Designing a minibinder against a CinA C-terminal domain-containing protein

The target is a CinA C-terminal domain-containing protein from Candidatus Lokiarchaeota.

Target sequence: MLIYSMEDITDELIELARTVISELTSKHITLAVAESATGGYLSHILTSVDGSSKVFVGGVVAYSAYVKNTIFNVDFDIINDYGAISAETTEALLNGLKKKISTDLRIAITGVAGSYSMDGKPRGLMYLGIGTPSCNKIEEIQFYGTRLEIKQQSVKRTLEFLLEESETF

Starting binder sequence: RVLEIAIPIPDELRARIVVARIIMRSDGRQDHIFDLPDGSRVVVRARPDADGRIRATIYRDGEEIAERTEDELEEALRALR

Co-folded model of the target and the binder:
Amino acid sequence: MLIYSMEDITDELIELARTVISELTSKHITLAVAESATGGYLSHILTSVDGSSKVFVGGVVAYSAYVKNTIFNVDFDIINDYGAISAETTEALLNGLKKKISTDLRIAITGVAGSYSMDGKPRGLMYLGIGTPSCNKIEEIQFYGTRLEIKQQSVKRTLEFLLEESETF
Amino acid sequence: RVLEIAIPIPDELRARIVVARIIMRSDGRQDHIFDLPDGSRVVVRARPDADGRIRATIYRDGEEIAERTEDELEEALRALR
């Protein structure tokens, strides 16, 4: 039996983000993000933490293929060949983000949070990318639930991914 | 550049998987992570070798239990308890 509310989930995410911000601050690690399906929710959660400006440089909601190409120079051939929701496009976002906003860590997120599949991808399929100085890592994972629940799970997993990477930085 | 490596997951293991995740690295390595109903976690860490064949290390709950070549991997996964 689980009892929860929007406030409980939000508090859980903010507390996880507080841990991430604290860890990154202690190691002098900076962070920038490019969000698609999460619509700015990761950035909102991160900036809800006092002192987040020591770590979080900024973010862009690269929602459309046009913005992915125009802001981050994601090649349309990548989007055409693999789709806007793919490991390949997520990595291209990380690379474009690195060139545009130079930080120690980078996050890029693509996926399907809406009611129907996109690019032949099922609803809830998410690509969570993290760029480190040495490599890019893209996690493919299938979530279930409402649009909001998929976004919440994606943000939670991304924060966990960041924490894992900070531990070996 | 990330590349997805397909690993041969036997039907017996596939039927037991609660959550499957793939972490694809730009250096060519990737982890296939399987959470099982008993709470244990299997990780198949795969990479291509110099001639493009798959070499993988299998972990159970963080402990290395096997290293296998492409031809050996499916049977090793079938034998997992």
């Amino acid at each position: 039996m689980l009892i929860y509310s929007m406030e409980d989930i939000t508090d859980e995410l903010i507390e996880l983000a507080r841990t991430v911000i604290s860890e990154l601050t202690s190691k002098h690690i900076t962070l920038a993000v490019a969000e698609s399906a999460t619509g700015g929710y990761l950035s909102h959660i991160l900036t809800s933490v006092d002192g987040s400006s020591k770590v979080f440089v900024g973010g862009v909601v690269a929602y459309s293929a046009y913005v992915k190409n125009t802001i981050f120079n994601v090649d349309f051939d990548i989007i055409n060949d693999y789709g806007a929701i793919s490991a390949e496009t997520t990595e291209a976002l990380l690379n474009g983000l690195k060139k545009k906003i130079s930080t120690d860590l980078r996050i890029a997120i693509t996926g399907v949070a809406g009611s129907y599949s996109m690019d032949g991808k099922p609803r809830g399929l998410m690509y969570l990318g993290i760029g480190t100085p040495s490599c890019n890592k893209i996690e493919e994972i299938q979530f279930y639930g409402t649009r909001l629940e998929i976004k919440q799970q994606s943000v939670k997993r991304t924060l966990e991914f960041l924490l894992e990477e900070s531990e070996t930085f | 550049r990330v590349l997805e490596i397909a690993i041969p997951i036997p039907d017996e293991l596939r039927a037991r998987i609660v959550v499957a995740r793939i972490i694809m690295r730009s250096d060519g390595r990737q982890d296939h992570i399987f959470d099982l109903p008993d709470g244990s976690r299997v990780v198949v860490r795969a990479r291509p070798d110099a001639d493009g064949r798959i070499r993988a290390t299998i972990y159970r709950d963080g402990e290395e239990i096997a290293e296998r070549t492409e031809d050996e991997l499916e049977e090793a996964l079938r034998a997992l308890r």

Every structure and binding outcome described here is a computational prediction, not a measurement.

Mutant 1. Note on V2N with M24D: predicted binding falls sharply. In the parent, the best design so far, loop residue V2 rests against target A87, E91 and I138. M24, on the binder's first strand, also meets A87 and I138. The mutant cannot be placed reliably on the target. Two polar side chains probably suit this partly hydrophobic patch poorly, though their effects cannot be separated.

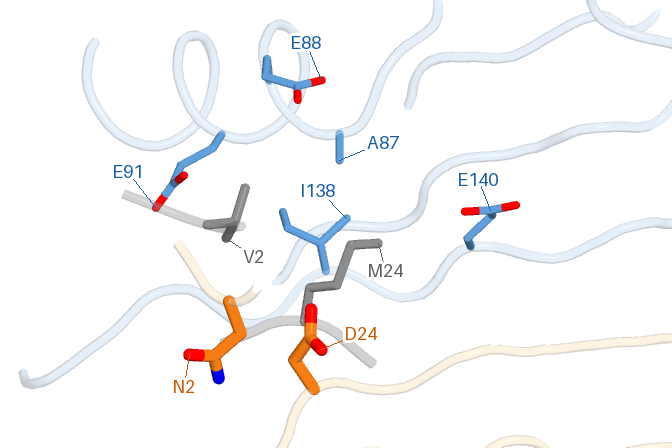
M24D and V2N near target A87, E91 and I138, with old side chains gray, new ones orange and target residues blue. Each close-up shows one of several predicted models, with close polar atoms joined by dashes; only those that persist from model to model count as bonds in the text.

Mutant 2. Binding to the target under I22F and I23R is predicted to be severely impaired. The parent's I22 pairs backbone to backbone with target E140, and its I23 lies against E139. No dependable binding arrangement emerges for the mutant. Both changes remove β-branched residues, which favor strand conformations, and add bulk in the middle of the pairing strand. Either could be responsible.

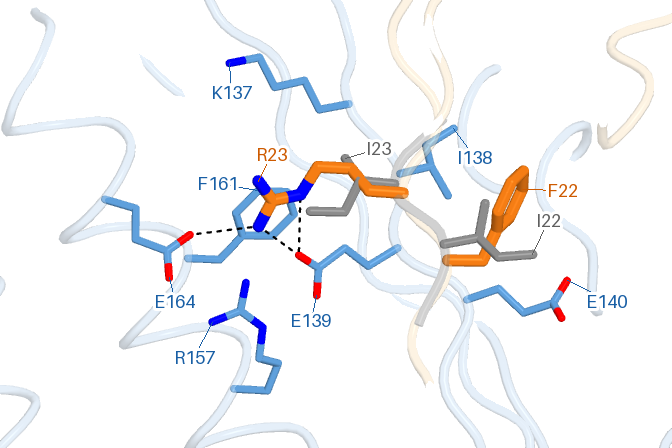
I23R and I22F with target K137, E139, E140 and F161.

Mutant 3. In our computational screen, A20L with S26G is predicted to weaken binding greatly. Binder A20 only grazes target E140, whereas S26, in the loop after the first strand, sits against target N136 and hydrogen-bonds to its backbone. The mutant's position on the target is uncertain. Glycine removes the serine side chain and loosens the backbone, which makes S26G the likelier cause.

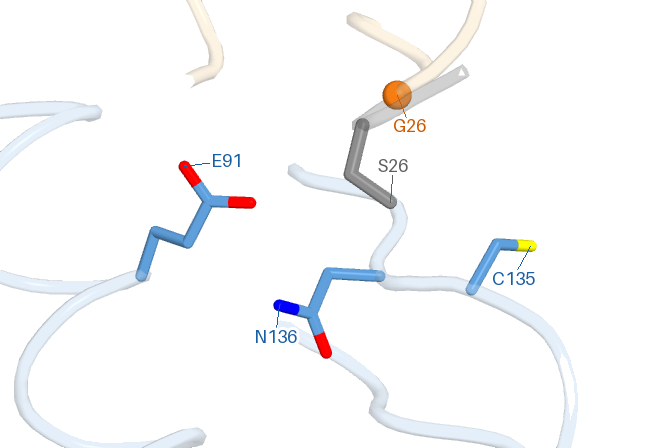
S26G beside target C135 and N136.

Mutant 4. Where R1Q and I23M are made, this binder's predicted affinity is essentially preserved. The binder's first residue is marginal as either arginine or glutamine. M23 keeps the isoleucine's contact with target E139 and also reaches K137 and F161. A longer hydrophobic side chain evidently fits here, but the wider contact brings no clear gain, and the parent is kept.

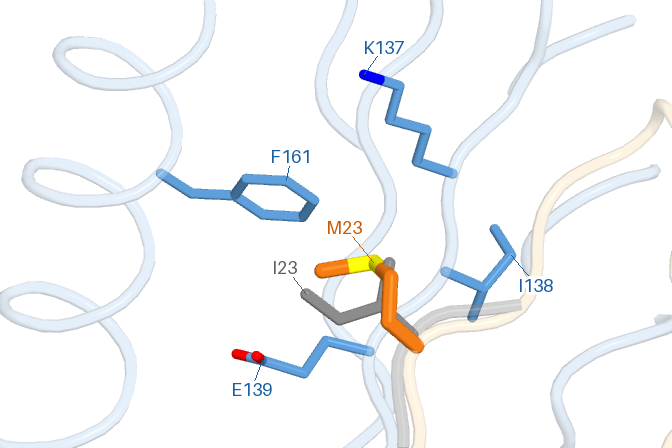
I23M among target K137, I138, E139 and F161.

Mutant 5. The R1V, R21F variant of the binder is modelled to engage the target about as strongly as the parent does. Binder R21 forms a salt bridge with target E139 and lies against I141, but is also near the like-charged R157. F21 gives up the bridge and settles against I141, F143 and R157, while V1 remains peripheral. Hydrophobic contact and relief of repulsion may offset the lost bridge. The binder also sits differently, so this is more than a local swap.

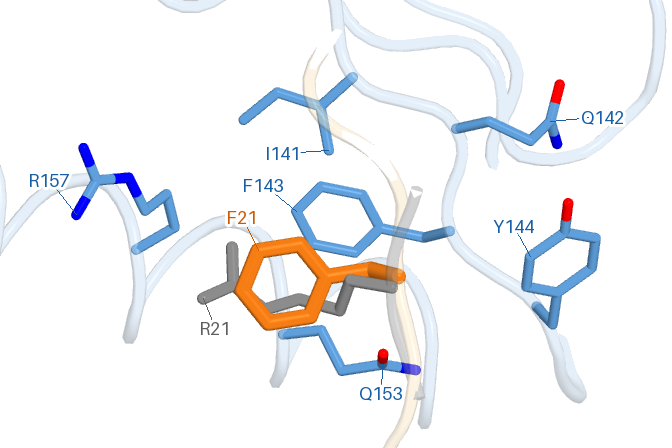
R21F near target I141, F143 and R157, with the old binder superimposed on the new pose.

Mutant 6. If A20M and I22M are introduced into the binder, binding is expected to stay about the same. M20 finds no lasting partner. M22 keeps both the backbone pairing and the side-chain contact with target E140, and binder I23 now reaches target F161. Position 22 therefore does not strictly need β-branching, presumably because its hydrogen bonding uses the main chain.

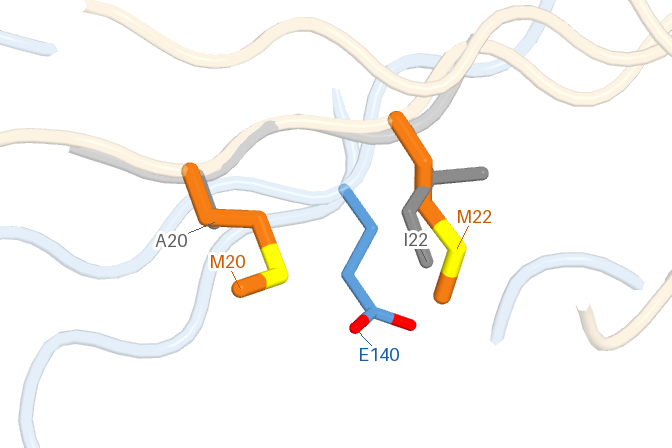
I22M and A20M with target E140.

Mutant 7. Note on M24L with S26H: predicted binding goes down. The parent's M24 pairs with the backbone of target I138 and its S26 with that of N136, whereas the mutant has no well-defined placement. Leucine keeps position 24 hydrophobic, but histidine puts a ring where a small hydroxyl group sat. As in mutant 3, disturbing S26 is a plausible cause, although it is again not changed alone.

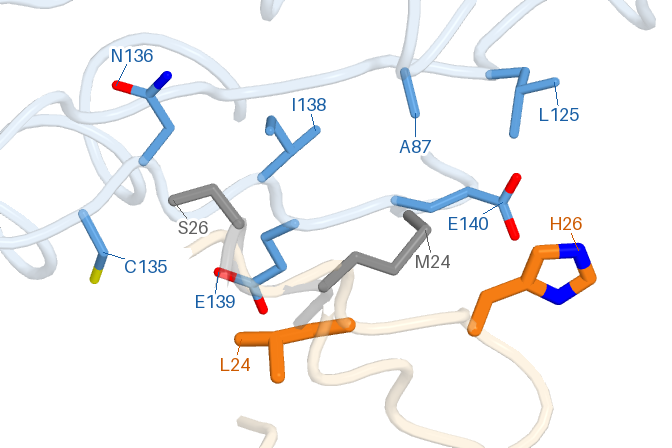
M24L and S26H with target A87, N136 and I138.

Mutant 8. Binding to the target under R1N and I23S is predicted to be impaired. Binder N1 only brushes target E91, and position 1 has already taken other residues without cost. S23 is too short to reproduce the isoleucine's fit against target E139, and makes only glancing contact there and at I138. The loss probably comes from removing nonpolar bulk at position 23.

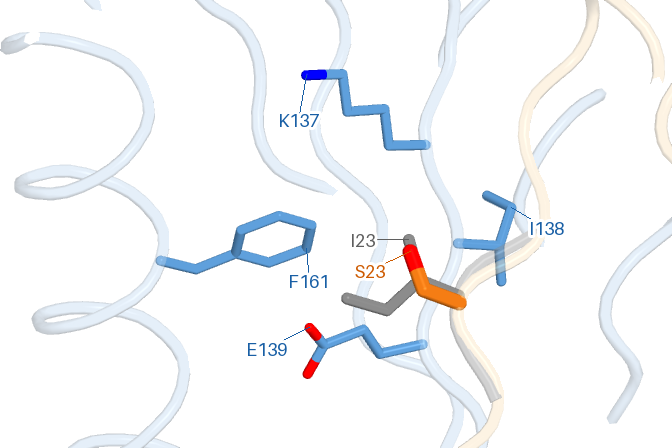
I23S with target I138, E139 and F161.

Mutant 9. In our computational screen, I23H with M24L is predicted to weaken binding. H23 stays against target E139 and adds a hydrogen bond to it, which is not enough to rescue the pair. L24 retains its backbone pairing and contact with target I138 but loses the methionine's reach to A87. Either that loss or the more polar residue at 23 may matter. Since L24 is compatible with a defined complex here, suspicion in mutant 7 shifts further toward S26H.

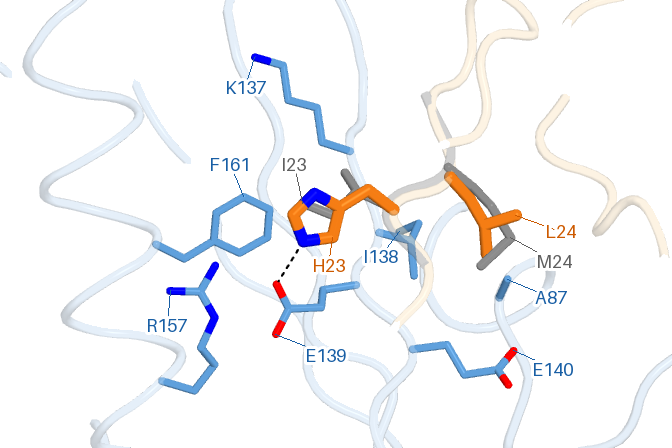
M24L and I23H with target A87, I138, E139 and F161.

Mutant 10. Where I23L and R25A are made, this binder's predicted affinity holds steady. Like methionine, L23 spans target K137, E139 and F161. A25 removes a positive charge from beside target K137, but also gives up most of the arginine's contact with it. Meanwhile R29, on the binder's second strand, comes close to that lysine, so one repulsion may simply replace another.

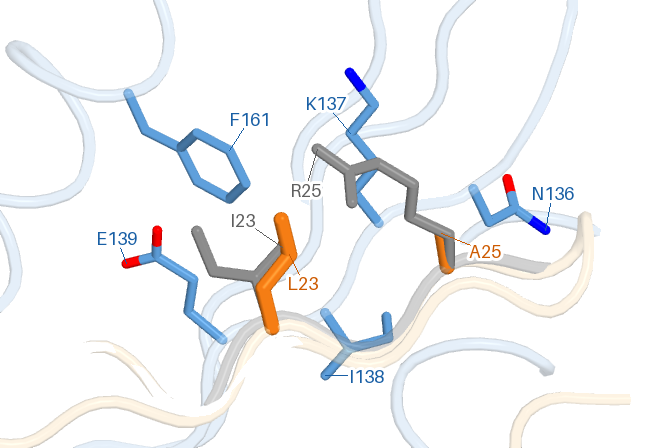
I23L and R25A with target N136, K137, E139 and F161.

Mutant 11. The R21H, I23L variant is predicted to engage the target less strongly than the parent does. It has no trustworthy bound structure from which to read new contacts. Because I23L is tolerated in mutant 10, R21H is the likelier cause. Histidine is shorter than arginine and mostly uncharged, so it probably gives up the salt bridge to target E139 without supplying phenylalanine's hydrophobic surface.

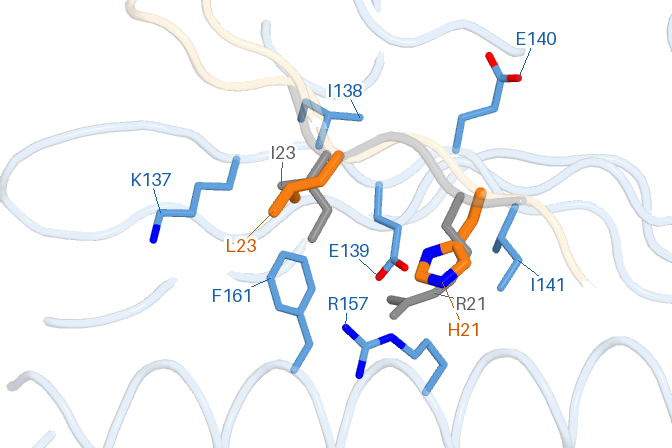
R21H and I23L with target E139, I141, R157 and F161.

Mutant 12. If V2I and R25S are introduced into the binder, binding is expected to improve. I2 keeps the valine's backbone hydrogen bond to target E91 and its contacts with E91 and I138, though not with A87. S25 lightly touches target C135, N136 and K137 and no longer sets a positive charge against the lysine. Relief of repulsion and a slightly larger hydrophobic residue at 2 may both help, but mutant 10 shows that removing R25 does not guarantee a gain. Both changes pass into the new parent.

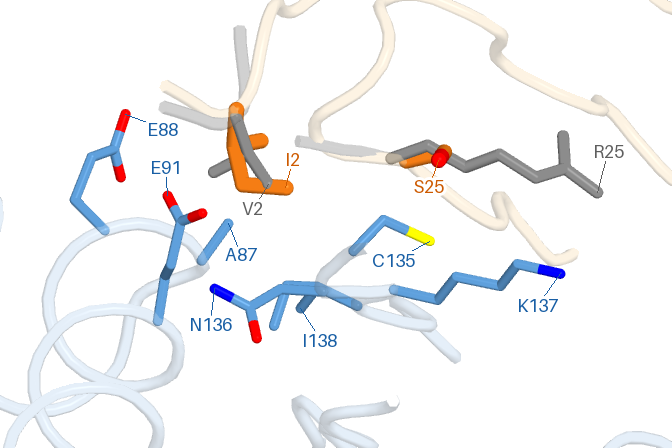
V2I and R25S with target E91, N136, K137 and I138.

Mutant 13. Note on E4R with R29E: predicted binding goes up. In this parent, loop residue E4 has no stable target contact, and R29 lies near the like-charged target K137. R4 forms a salt bridge with E88 on a target helix, while E29 removes the repulsion without gaining a partner. Both reversals suit the local charges, and both are carried forward.

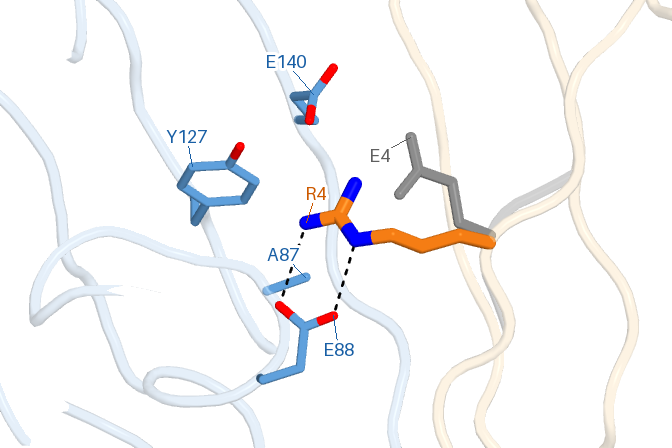
E4R with target A87, E88, Y127 and E140.

Mutant 14. Binding to the target under A20L and M24R is predicted to be improved. Binder L20 just skims target E140 and I141. R24 keeps the backbone pairing with target I138 and trades the methionine's contacts with A87 and I138 for a salt bridge to E140. That bridge is the likelier source of the gain, and its charge is opposite to that of the aspartate in mutant 1. The tolerance of L20 also points back to S26G in mutant 3. This mutant becomes the parent.

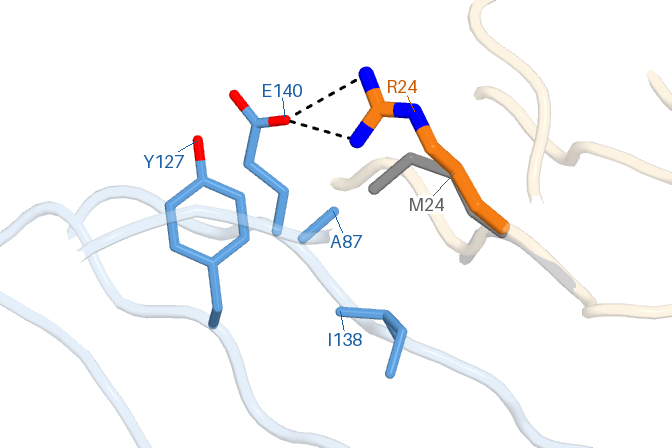
M24R with target A87, Y127, I138 and E140.

Mutant 15. In our computational screen, I2L with R24M is predicted to weaken binding. The parent's I2 now sits against target A87 and E88, whereas L2 meets A87, E91 and I138. M24 keeps the backbone pairing and regains A87, but cannot form the salt bridge to target E140. The recovered nonpolar contact appears not to repay the lost charge pair, and the parent stays.

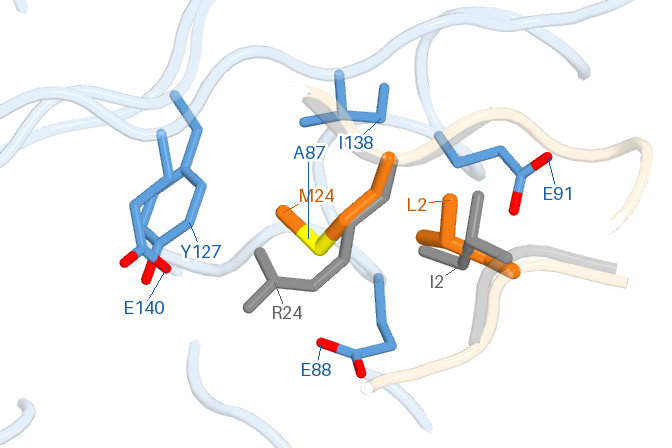
R24M and I2L with target A87, E91, I138 and E140.

Mutant 16. Where I2F and R24T are made, this binder's predicted affinity drops steeply. F2 spreads over target A87, E88, E91 and I138, while T24 retains only the backbone pairing with I138. Binder R4 switches its salt bridge from target E88 to E140, binder R1 gains one to E91, and binder I22 loses its side-chain contact with E140. The new contacts do not compensate. Loss of R24 may be compounded by the large ring displacing the N-terminal loop.

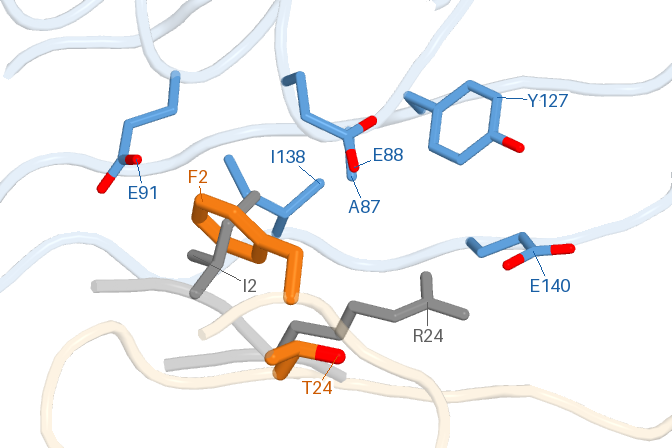
I2F and R24T with target A87, E88, E91, I138 and E140.

Mutant 17. The E29R, T57V variant is modelled to engage the target about as strongly as the parent does. Position 57, on the binder's fourth strand, makes no lasting target contact with either residue. R29 returns a positive charge to the vicinity of target K137 at no evident cost. This suggests that E4R supplies most of the gain in mutant 13. Neither change is adopted.

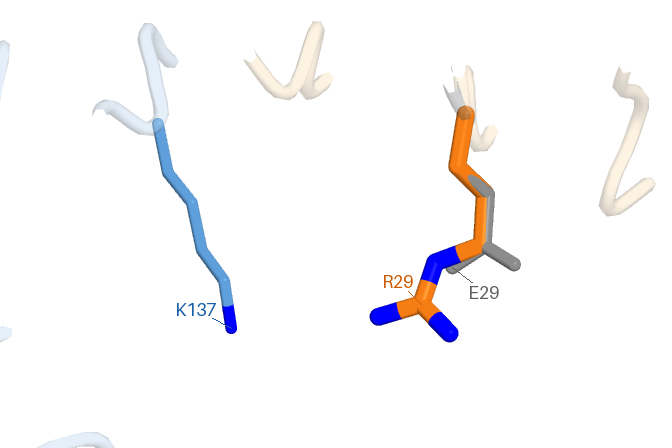
E29R near target K137.

Mutant 18. If I2L and L20M are introduced into the binder, binding is expected to stay about the same, and the parent is retained. M20 loses the leucine's faint contacts with target E140 and I141. L2 meets target A87, E91 and I138 just as in mutant 15, but this time binder R24 is present. The comparison supports R24M as the cause of that earlier loss.

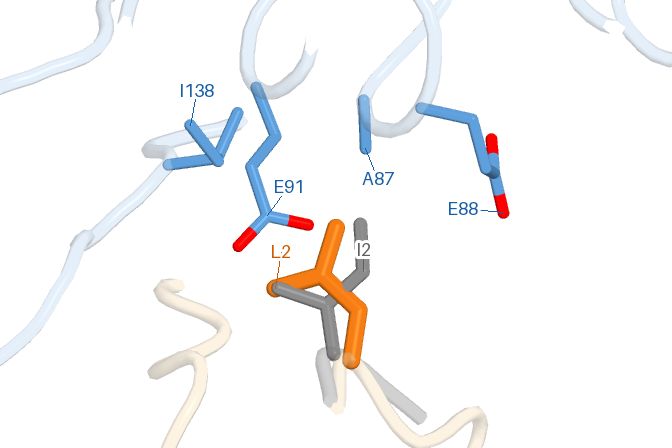
I2L with target A87, E88, E91 and I138.

The best design overall is mutant 14, which carries V2I, E4R, A20L, M24R, R25S and R29E. Its predicted binding is far better than that of the starting design, and its interface is modelled with confidence.

Final binder sequence: RILRIAIPIPDELRARIVVLRIIRSSDGEQDHIFDLPDGSRVVVRARPDADGRIRATIYRDGEEIAERTEDELEEALRALR

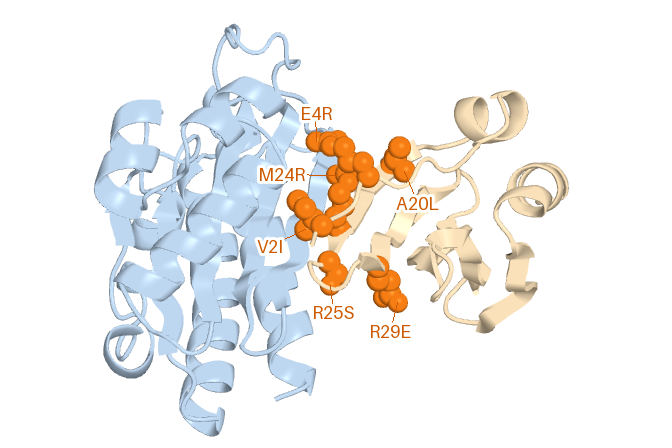
The final complex, with the target pale blue, the binder pale orange and side chains that differ from the start shown as orange spheres.

The predictions favor a binder that lays a strand along target N136 to E140, with backbone hydrogen bonds from binder positions 22, 24 and 26 to target E140, I138 and N136. Serine is the safest choice at 26, since mutants with glycine or histidine there lose a defined placement. Position 22 accepts isoleucine or methionine. Position 23 suits isoleucine, leucine or methionine against target E139 and F161, whereas mutants with serine, histidine or arginine there all fare worse.

Around this strand, the predictions favor arginines that reach the target's glutamates: binder R4 to E88, R21 to E139 and R24 to E140. R24 has the best support, and mutants with aspartate, threonine or leucine in that position all lose ground. Phenylalanine at 21 is a possible alternative with a different pose, while histidine looks unfavorable.

At binder position 2, the predictions favor a medium aliphatic residue, isoleucine or leucine, near target A87. Asparagine and phenylalanine appear only in much weaker mutants, though never as the sole change. A small, neutral residue suits position 25 beside target K137, and binder positions 1, 20, 29 and 57 appear to matter little. Extra contacts are not enough to raise predicted affinity, and are best sought without sacrificing the strand pairing or the salt bridges around it.